Reshaping a nanobody against ribonuclease P protein component 4

The target was ribonuclease P protein component 4 from a Candidatus Bathyarchaeota archaeon, or possibly one domain of it. Ribonuclease P is the enzyme that trims the 5′ end of precursor tRNA.

Target sequence: MGGKLFKEIATEIIRDLLNRAEKIIKEDKDLSLAKRYAKLALDISTKCRIKLSYVSPHIICKKCETIMIPGKTCTIRIRSKRFKHLVITCLVCGRKIRKPVIY

Starting nanobody: QVQLQESGGGLVAAGGSLRLSCAASGNTDIILSEGWYRQAPGKERELVASITRDGFPLYADSVKGRFTISRDNAKNTVYLAMASLKPEDTAVYYCAAIVDDDDDDDGPESYAPKYWGQGTQVTVSS

Predicted complex (target, then binder):
């Protein structure tokens, strides 16, 4: 009960932080503040052993800690060499993040 | 191949203004975004501002409200208007491009902009 409750509370905090980071980017506000929220969410996920992909659709560039918002901080491109996958390019640092597409 | 050529640097008093230009040539269709980076002596290169090919800007906190990045797609040129300049803005300013090419690299070194200009010096006197 205690461990499950702490993970549920931590999950809601992670979601709130990532939603706040997204809003900051979409409103063209303080990029540094958005990065701080994303970093805090990553730190909580690590400490609480919560896999971010299970609790949020957001992707964070781990090199520059920028939340990936298409059309703002990243672009998304589909590649189909051998298998279908997404290439997410961070427009802040240039890192490419690859995610498989199941189909 | 993309070539980037900066211009507009110089010496200016604190509180003054400058406008940097970055002209892109070659295979410019692959450019996803262009940015201005700066490097002061003994410091790491840092992002100042970037703009997507659709014109969406991002700014570092240290320049927000003082610098404006803009894009003229007809001229393949990106501008950085710098106002309220401070001595700590003194650096070499580089134009750089993030591109969409087929030679994607999965390694850690693939996260930097692929094409860089030669740099232009900006010096802000106290």
């Amino acid at each position: 009960m205690g461990g499950k409750l702490f993970k549920e509370i931590a999950t809601e905090i992670i979601r709130d932080l990532l939603n706040r980071a997204e809003k900051i980017i979409k409103e063209d506000k303080d990029l540094s503040l958005a990065k701080r929220y994303a970093k805090l969410a990553l730190d909580i996920s690590t400490k609480c052993r919560i896999k971010l992909s299970y609790v949020s659709p957001h992707i964070i560039c781990k090199k520059c800690e920028t939340i990936m918002i298409p059309g703002k901080t990243c672009t998304i491109r589909i590649r189909s060499k051998r298998f279908k996958h997404l290439v997410i390019t961070c427009l802040v640092c240039g890192r490419k993040i690859r995610k498989p597409v199941i189909y | 191949q993309v070539q980037l050529q900066e211009s507009g640097g110089g010496l200016v008093a604190a509180g003054g203004s400058l406008r940097l230009s970055c002209a892109a040539s070659g295979n410019t269709d692959i450019i996803l975004s262009e940015g201005w980076y700066r490097q002061a002596p003994g410091k790491e290169r840092e992002l100042v501002a970037s703009i997507t090919r659709d014109g969406f800007p991002l700014y570092a906190d240290s320049v927000k409200g003082r610098f404006t990045i803009s894009r003229d797609n007809a001229k393949n040129t990106v501008y950085l208007a710098m106002a309220s300049l401070k001595p700590e803005d003194t650096a070499v300013y580089y134009c750089a491009a993030i591109v969409d090419d087929d030679d994607d690299d999965d390694g850690p070194e693939s996260y930097a902009p692929k094409y860089w200009g030669q740099g232009t010096q900006v010096t802000v006197s106290s």

The site spanned a helical stretch of the target and a neighboring set of strands and loops. Residues are numbered sequentially along each chain, without an antibody numbering scheme. All structures and binding effects described here were computed, and none was measured. Each trial altered the working design, meaning the best one so far, and was compared with it.

Trial 1 made the replacements L58D/D101G, in the binder's CDR2 and CDR3. The starting nanobody could not be placed reliably on the target, so neither old residue had known contacts. In silico, the pair looked like a downgrade. The placement stayed uncertain, leaving no contacts to explain why.

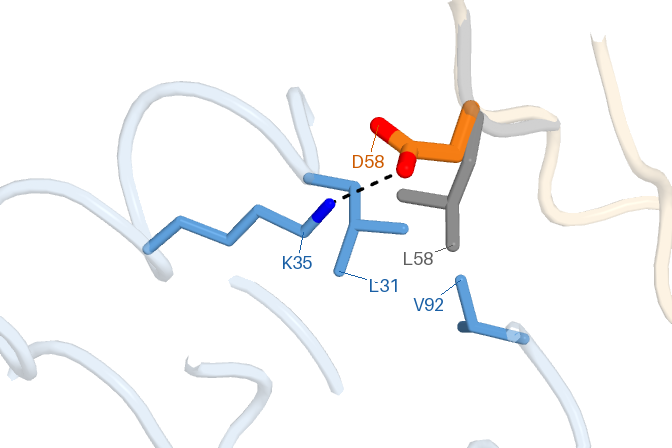
L58D near target L31, K35 and V92, with the old binder overlaid on the new pose; in the close-ups, old side chains are gray, new ones orange and target residues blue. These views use one predicted model apiece and draw its polar contacts as dashes; some don't hold up in repeat predictions, and the text doesn't count them.

Trial 2 made S50G/F56D, at CDR2 positions whose partners were also unknown. The binder was predicted to grip more loosely. An aromatic ring had given way to a small charged group, but without a dependable pose the cause remained open.

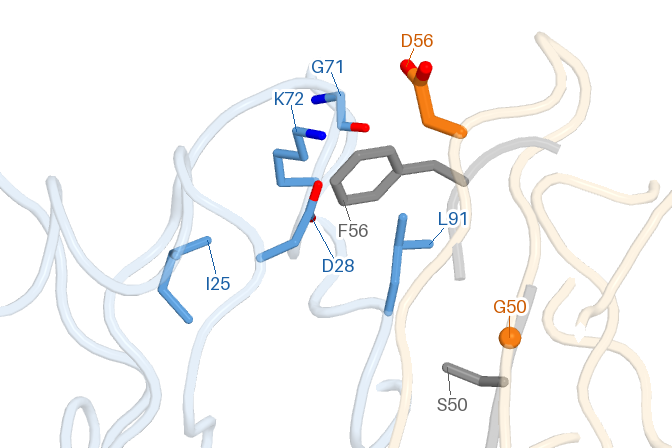
S50G/F56D with target I25, D28, G71, K72 and L91.

Trial 3 made L32F, enlarging a CDR1 leucine with no established contacts. In the model, this left the binder worse at binding. Its position was again unresolved, so contacts offered no explanation.

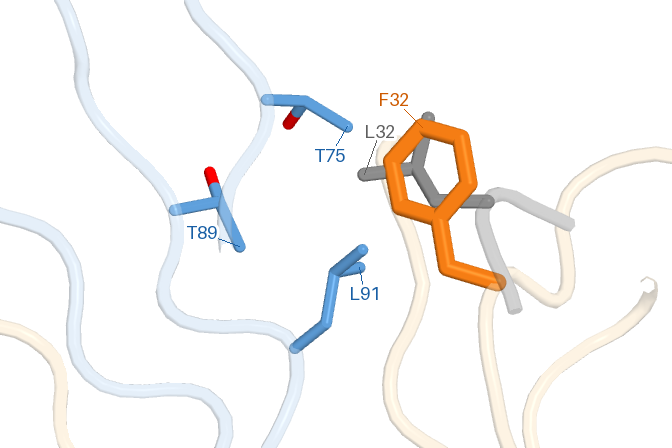
L32F with target T75, T89 and L91.

Trial 4 made S33G/Y59W, in CDR1 and CDR2, where the old contacts were likewise unknown. The pair produced far tighter predicted binding and became the working design. The nanobody now had a defined pose. W59 formed backbone-to-backbone hydrogen bonds with target K29 and L31 and rested its ring against K29, while G33 had no consistent partner. The ring may have helped seat CDR2, though neither replacement was tested alone.

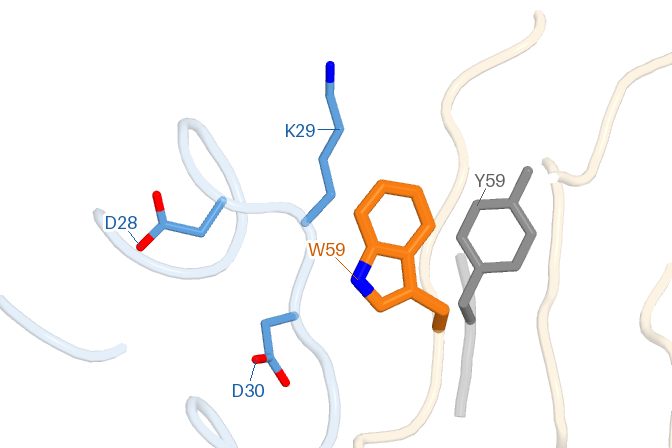
Y59W with target D28, K29 and D30.

Trial 5 made G33S/S110G. G33 had no lasting contact, and S110, in CDR3, only grazed target G94 and R95. The model said this likely enhanced binding, and both replacements were kept. The restored S33 lay against target L91 and hydrogen-bonded to its backbone, while G110 just brushed R95. Binder I98 and Y111 reached target C93, although D106 lost a salt bridge to R98. Serine's hydroxyl plausibly added an anchor, and glycine may have let CDR3 settle closer.

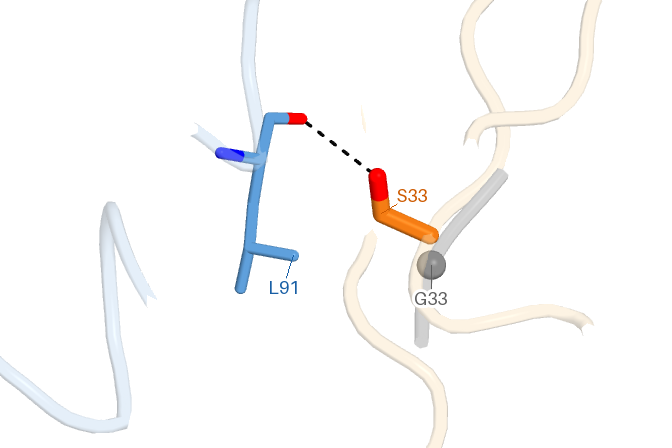
G33S beside target L91.

Trial 6 made S33M/D102Y. S33 had held target L91, while D102, in CDR3, had salt-bridged to R77 and R79 and hydrogen-bonded to R79 through its backbone. Computationally, this was a large downgrade, and the binder no longer had a reliable pose. Methionine lacks serine's hydroxyl and tyrosine lacks aspartate's charge, so either loss could have been responsible.

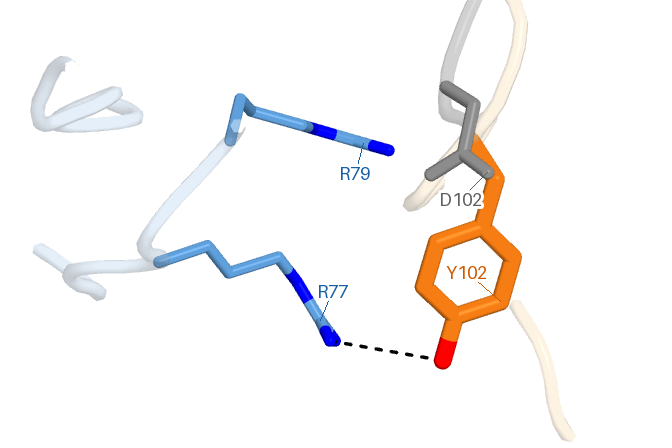
D102Y with target R77 and R79.

Trial 7 made F56Y/D104S. F56 had leaned on target I25, K29 and K72, whereas D104, in CDR3, had no regular partner. The predicted grip was about as tight as before, and the working design stood. Y56 stayed against both lysines and hydrogen-bonded to the backbone of I25 and K26, and S104 met K96. Binder T52 gained contact with L91, but L32 left T75 and D100 left R77. Gains and losses apparently balanced.

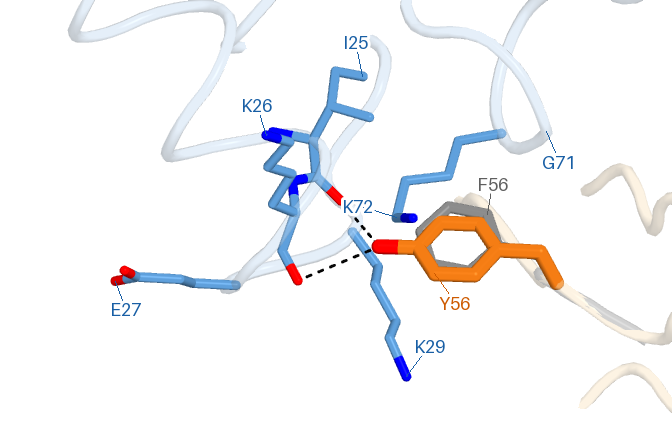
F56Y with target I25, K26, K29 and K72.

Trial 8 made S33N/W59Y. S33 had hydrogen-bonded to target L91, and W59 had paired with the backbone of K29 and L31 while covering K29. The modelled binder came out worse at binding. N33 still touched L91 but lacked the hydrogen bond, and Y59 kept the backbone pairing without resting on K29. Either missing contact might have explained the decline.

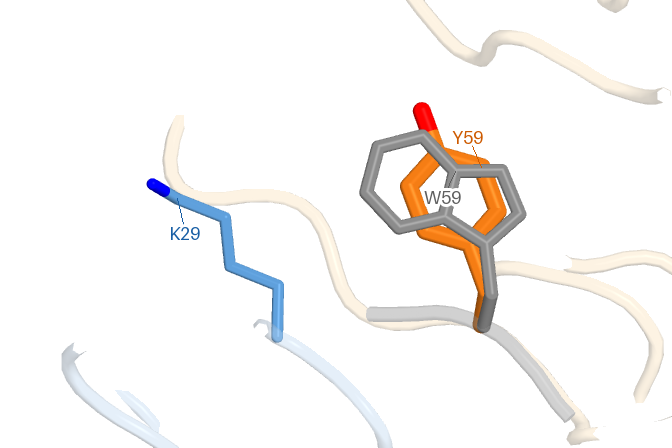
W59Y beside target K29.

Trial 9 made K114I, at a CDR3 lysine with no persistent target contact. It produced tighter predicted binding and joined the working design. I114 only skimmed target C93, but binder G110 gained a backbone pairing with K96, Y111 met G94 and D104 met R79. Meanwhile, A112 lost its backbone bond to C93 and L32 left T75. The benefit seemed indirect, perhaps from reseating CDR3 or from removing a positive charge near a basic surface.

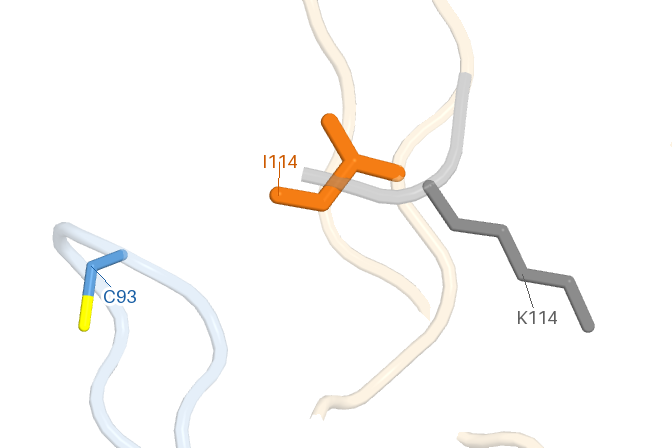
K114I beside target C93.

Trial 10 made L58Q/A112E. L58 had nestled among target I25, K29 and L31, and A112, in CDR3, had sat against G94 with their backbones hydrogen-bonded. According to the model, binding likely fell sharply. Q58 bonded to the backbone of I25 but left L31. E112 formed a salt bridge with K63 in place of the G94 contacts, and binder G110 lost its pairing with K96. New polar contacts seemed poor compensation for hydrophobic packing and backbone pairing.

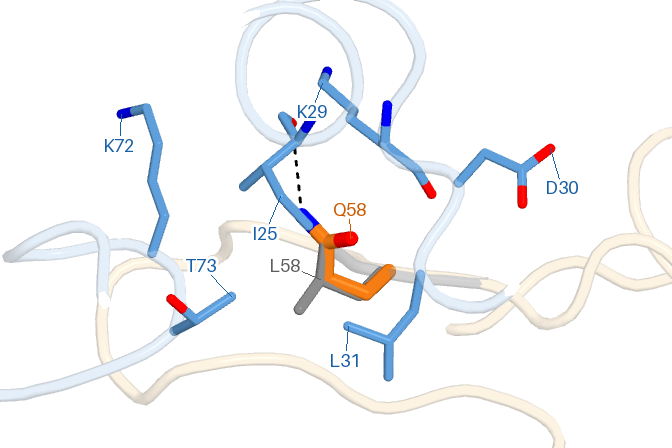
L58Q with target I25, K29, L31 and K72.

Trial 11 made L58I alone, at the leucine touching target I25, K29 and L31. In silico, it was a downgrade. I58 retained only L31, and binder D104 and D105 slipped away from R79 and K81. Isoleucine is just as greasy as leucine but branches closer to the backbone, which suggested that this spot selected for shape as well as hydrophobicity.

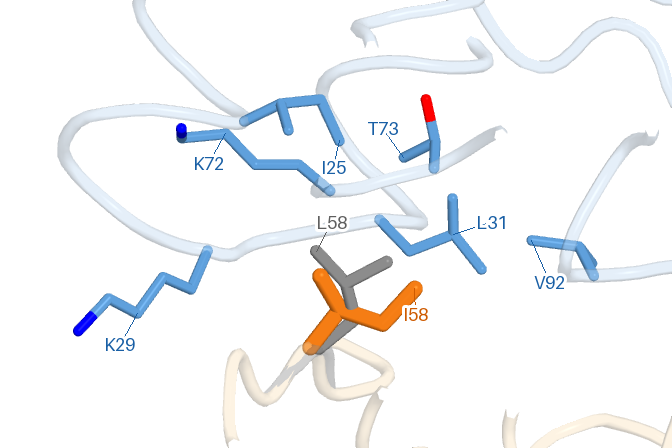
L58I with target I25, K29, L31 and V92.

Trial 12 made L58D/G110P. L58 had filled the same patch, and G110 had paired with the backbone of target K96. The expected grip became much looser. P110 preserved the pairing, while D58 touched L31 and salt-bridged to K35 but abandoned I25 and K29. Binder W59 lost its backbone bond to K29, T52 left K72 and D61 lost its bond to S32. A charge in the hydrophobic patch probably unsettled CDR2, though proline could also have contributed.

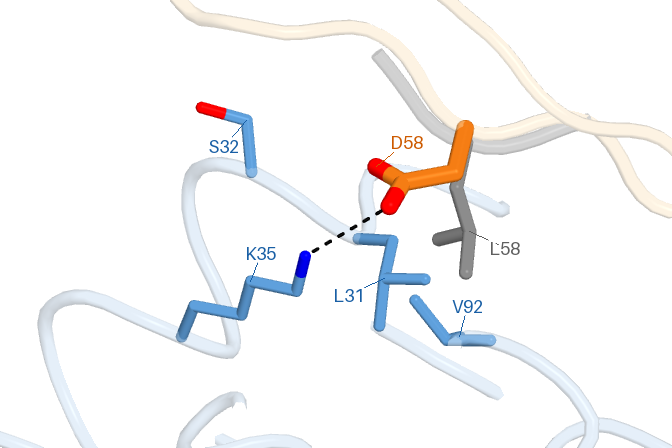
L58D with target L31, S32, K35 and V92, with the old binder overlaid on the new pose.

Trial 13 made L32I/D103L. L32 had rested on target L91, and D103, in CDR3, had only fleeting contact with K96 and R98. The model found the binder no better or worse, so neither replacement was kept. I32 touched both T89 and L91, while L103 found no stable partner. Binder D102 gained a salt bridge to R77 as D104 left R79. Isoleucine seemed an adequate substitute here, and D103 looked dispensable.

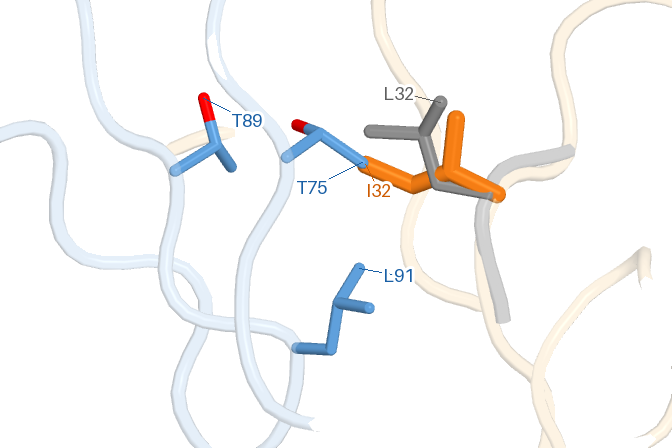
L32I with target T75, T89 and L91.

Trial 14 made I98Q/D104Q, both in CDR3. I98 had lain along target L91, V92, C93 and G94, and D104 against R79. The pair gave looser predicted binding. Q98 hydrogen-bonded to the backbone of C90 and L91, but its packing shrank to L91, and Q104 merely grazed K96. Binder S33 also lost its bond to L91, and A112 its packing on G94. The loop probably preferred a nonpolar cover, though the lost acid may have mattered too.

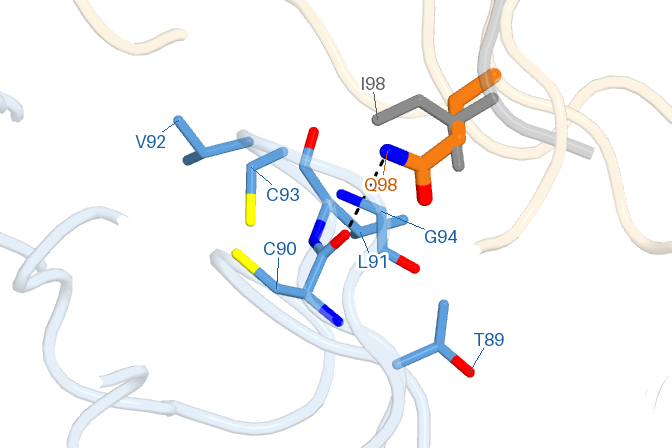
I98Q with target C90, L91, V92, C93 and G94.

Trial 15 made L32V/T52R. L32 had touched target L91, and T52, in CDR2, had touched K72. The model indicated that binding was likely much diminished, and it could no longer place the binder with confidence. Arginine may have crowded or repelled K72, and valine may have been too short for L91, but there were no contacts to check.

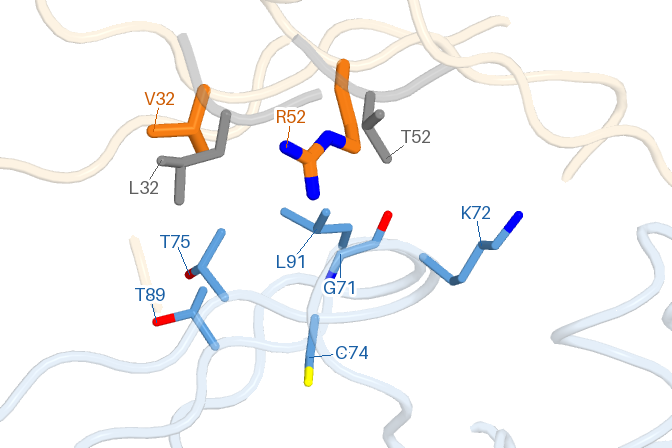
L32V/T52R with target K72, T75, T89 and L91.

Trial 16 made I30T/W59Y. I30, in CDR1, had no sustained target contact, while W59 had paired with the backbone of target K29 and L31 and leaned on K29. Computationally, this was an upgrade, and it became the working design. T30 stayed off the target, and Y59 kept only the backbone pairing, so contacts did not explain the gain. Since W59Y also appeared in trial 8, the decline there may have owed more to S33N.

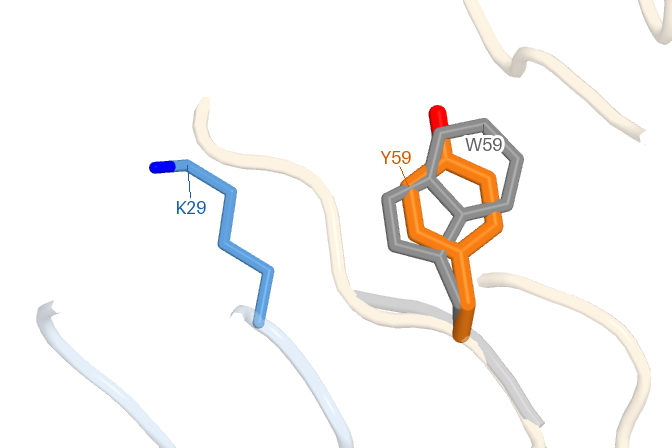
W59Y beside target K29.

Trial 17 made L58R/Y111D. L58 had sat among target I25, K29 and L31, and Y111, in CDR3, had spread across K63, G94 and R95. The binder was predicted to hold far more loosely. R58 touched T73 instead, and D111 kept only R95, now through a salt bridge. Binder L47, T52 and F56 lost L31, K72 and I25, respectively. The new charge pair apparently could not make up for so much lost packing.

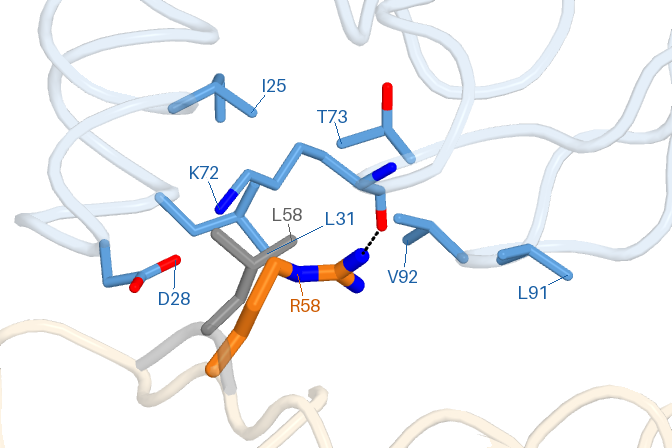
L58R with target I25, L31, K72 and T73.

Trial 18 made S33H/P57L. S33 had gripped target L91, and P57, in CDR2, had rested against K29. In the model, the binder was left much worse at binding. H33 kept serine's contacts, including the hydrogen bond, but L57 hardly reached K29. Binder D61 lost its packing on S32 and its salt bridge to R36, and I98 left V92. Proline's rigidity may have been holding CDR2 in shape, or histidine's bulk may have nudged the interface apart.

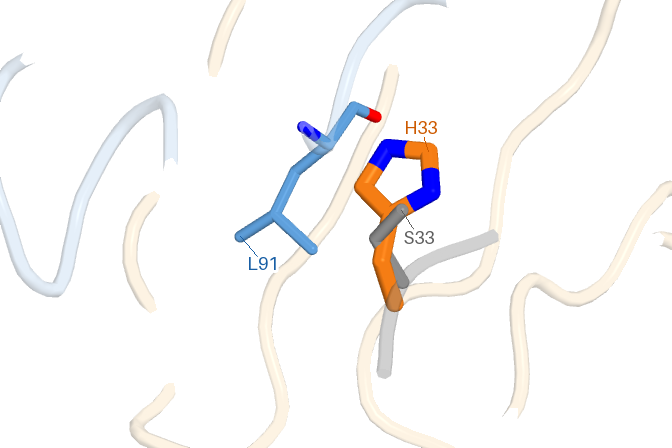
S33H beside target L91.

Trial 19 made P57W/A112D. P57 had touched target K29, and A112 had lain against G94 and paired with its backbone. The result was far looser predicted binding. The pose shifted, with W57 taking up backbone bonds to K29 and L31 and D112 only brushing G94 and K96. Binder L58 left I25, L47 left L31 and T52 left K72. CDR2 seemed to have slid out of register, although both replacements could have played a part.

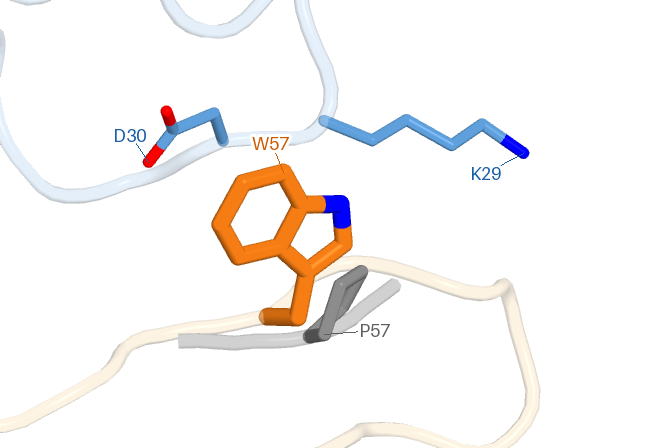
P57W with target K29 and D30, with the old binder overlaid on the new pose.

The best design overall came from trial 16, with a confidently modelled interface and far better predicted binding than the start. Positions 33 and 59 had returned to their original residues, leaving I30T/S110G/K114I as the net change.

Final nanobody: QVQLQESGGGLVAAGGSLRLSCAASGNTDTILSEGWYRQAPGKERELVASITRDGFPLYADSVKGRFTISRDNAKNTVYLAMASLKPEDTAVYYCAAIVDDDDDDDGPEGYAPIYWGQGTQVTVSS

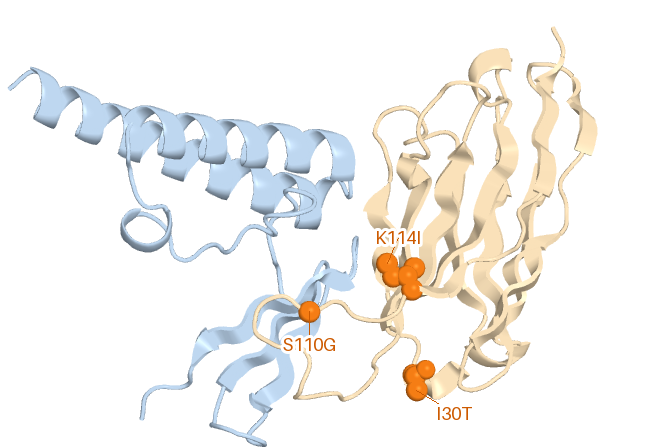
The final complex, with the target pale blue, the binder pale orange and side chains differing from the start as orange spheres.

Against the target's I25, K29 and L31, the predictions favored leucine at binder position 58, alongside P57 and an aromatic residue at 56. Position 59 supplied backbone bonds with either tyrosine or tryptophan. Nearby, binder T52 met K72, and framework L47 and D61 engaged L31 and R36.

Along target L91 to K96, they favored a close fit: leucine or isoleucine at binder position 32, serine at 33 to bond with L91, nonpolar I98, aromatic Y111, and small G110 and A112 pairing backbone to backbone. Isoleucine was preferred to lysine at 114. Acidic side chains suited the basic edge, where binder D100 and D102 met R77, D104 met R79, D101 met K96 and E109 met R95.

The changes to avoid were replacing L58, even with isoleucine, and, on the evidence of paired replacements, removing P57, enlarging S33, or putting polar or charged side chains at 98, 111 and 112. Although the target was rich in positive charge, the predictions did not favor new salt bridges that came at the expense of packing and backbone hydrogen bonds.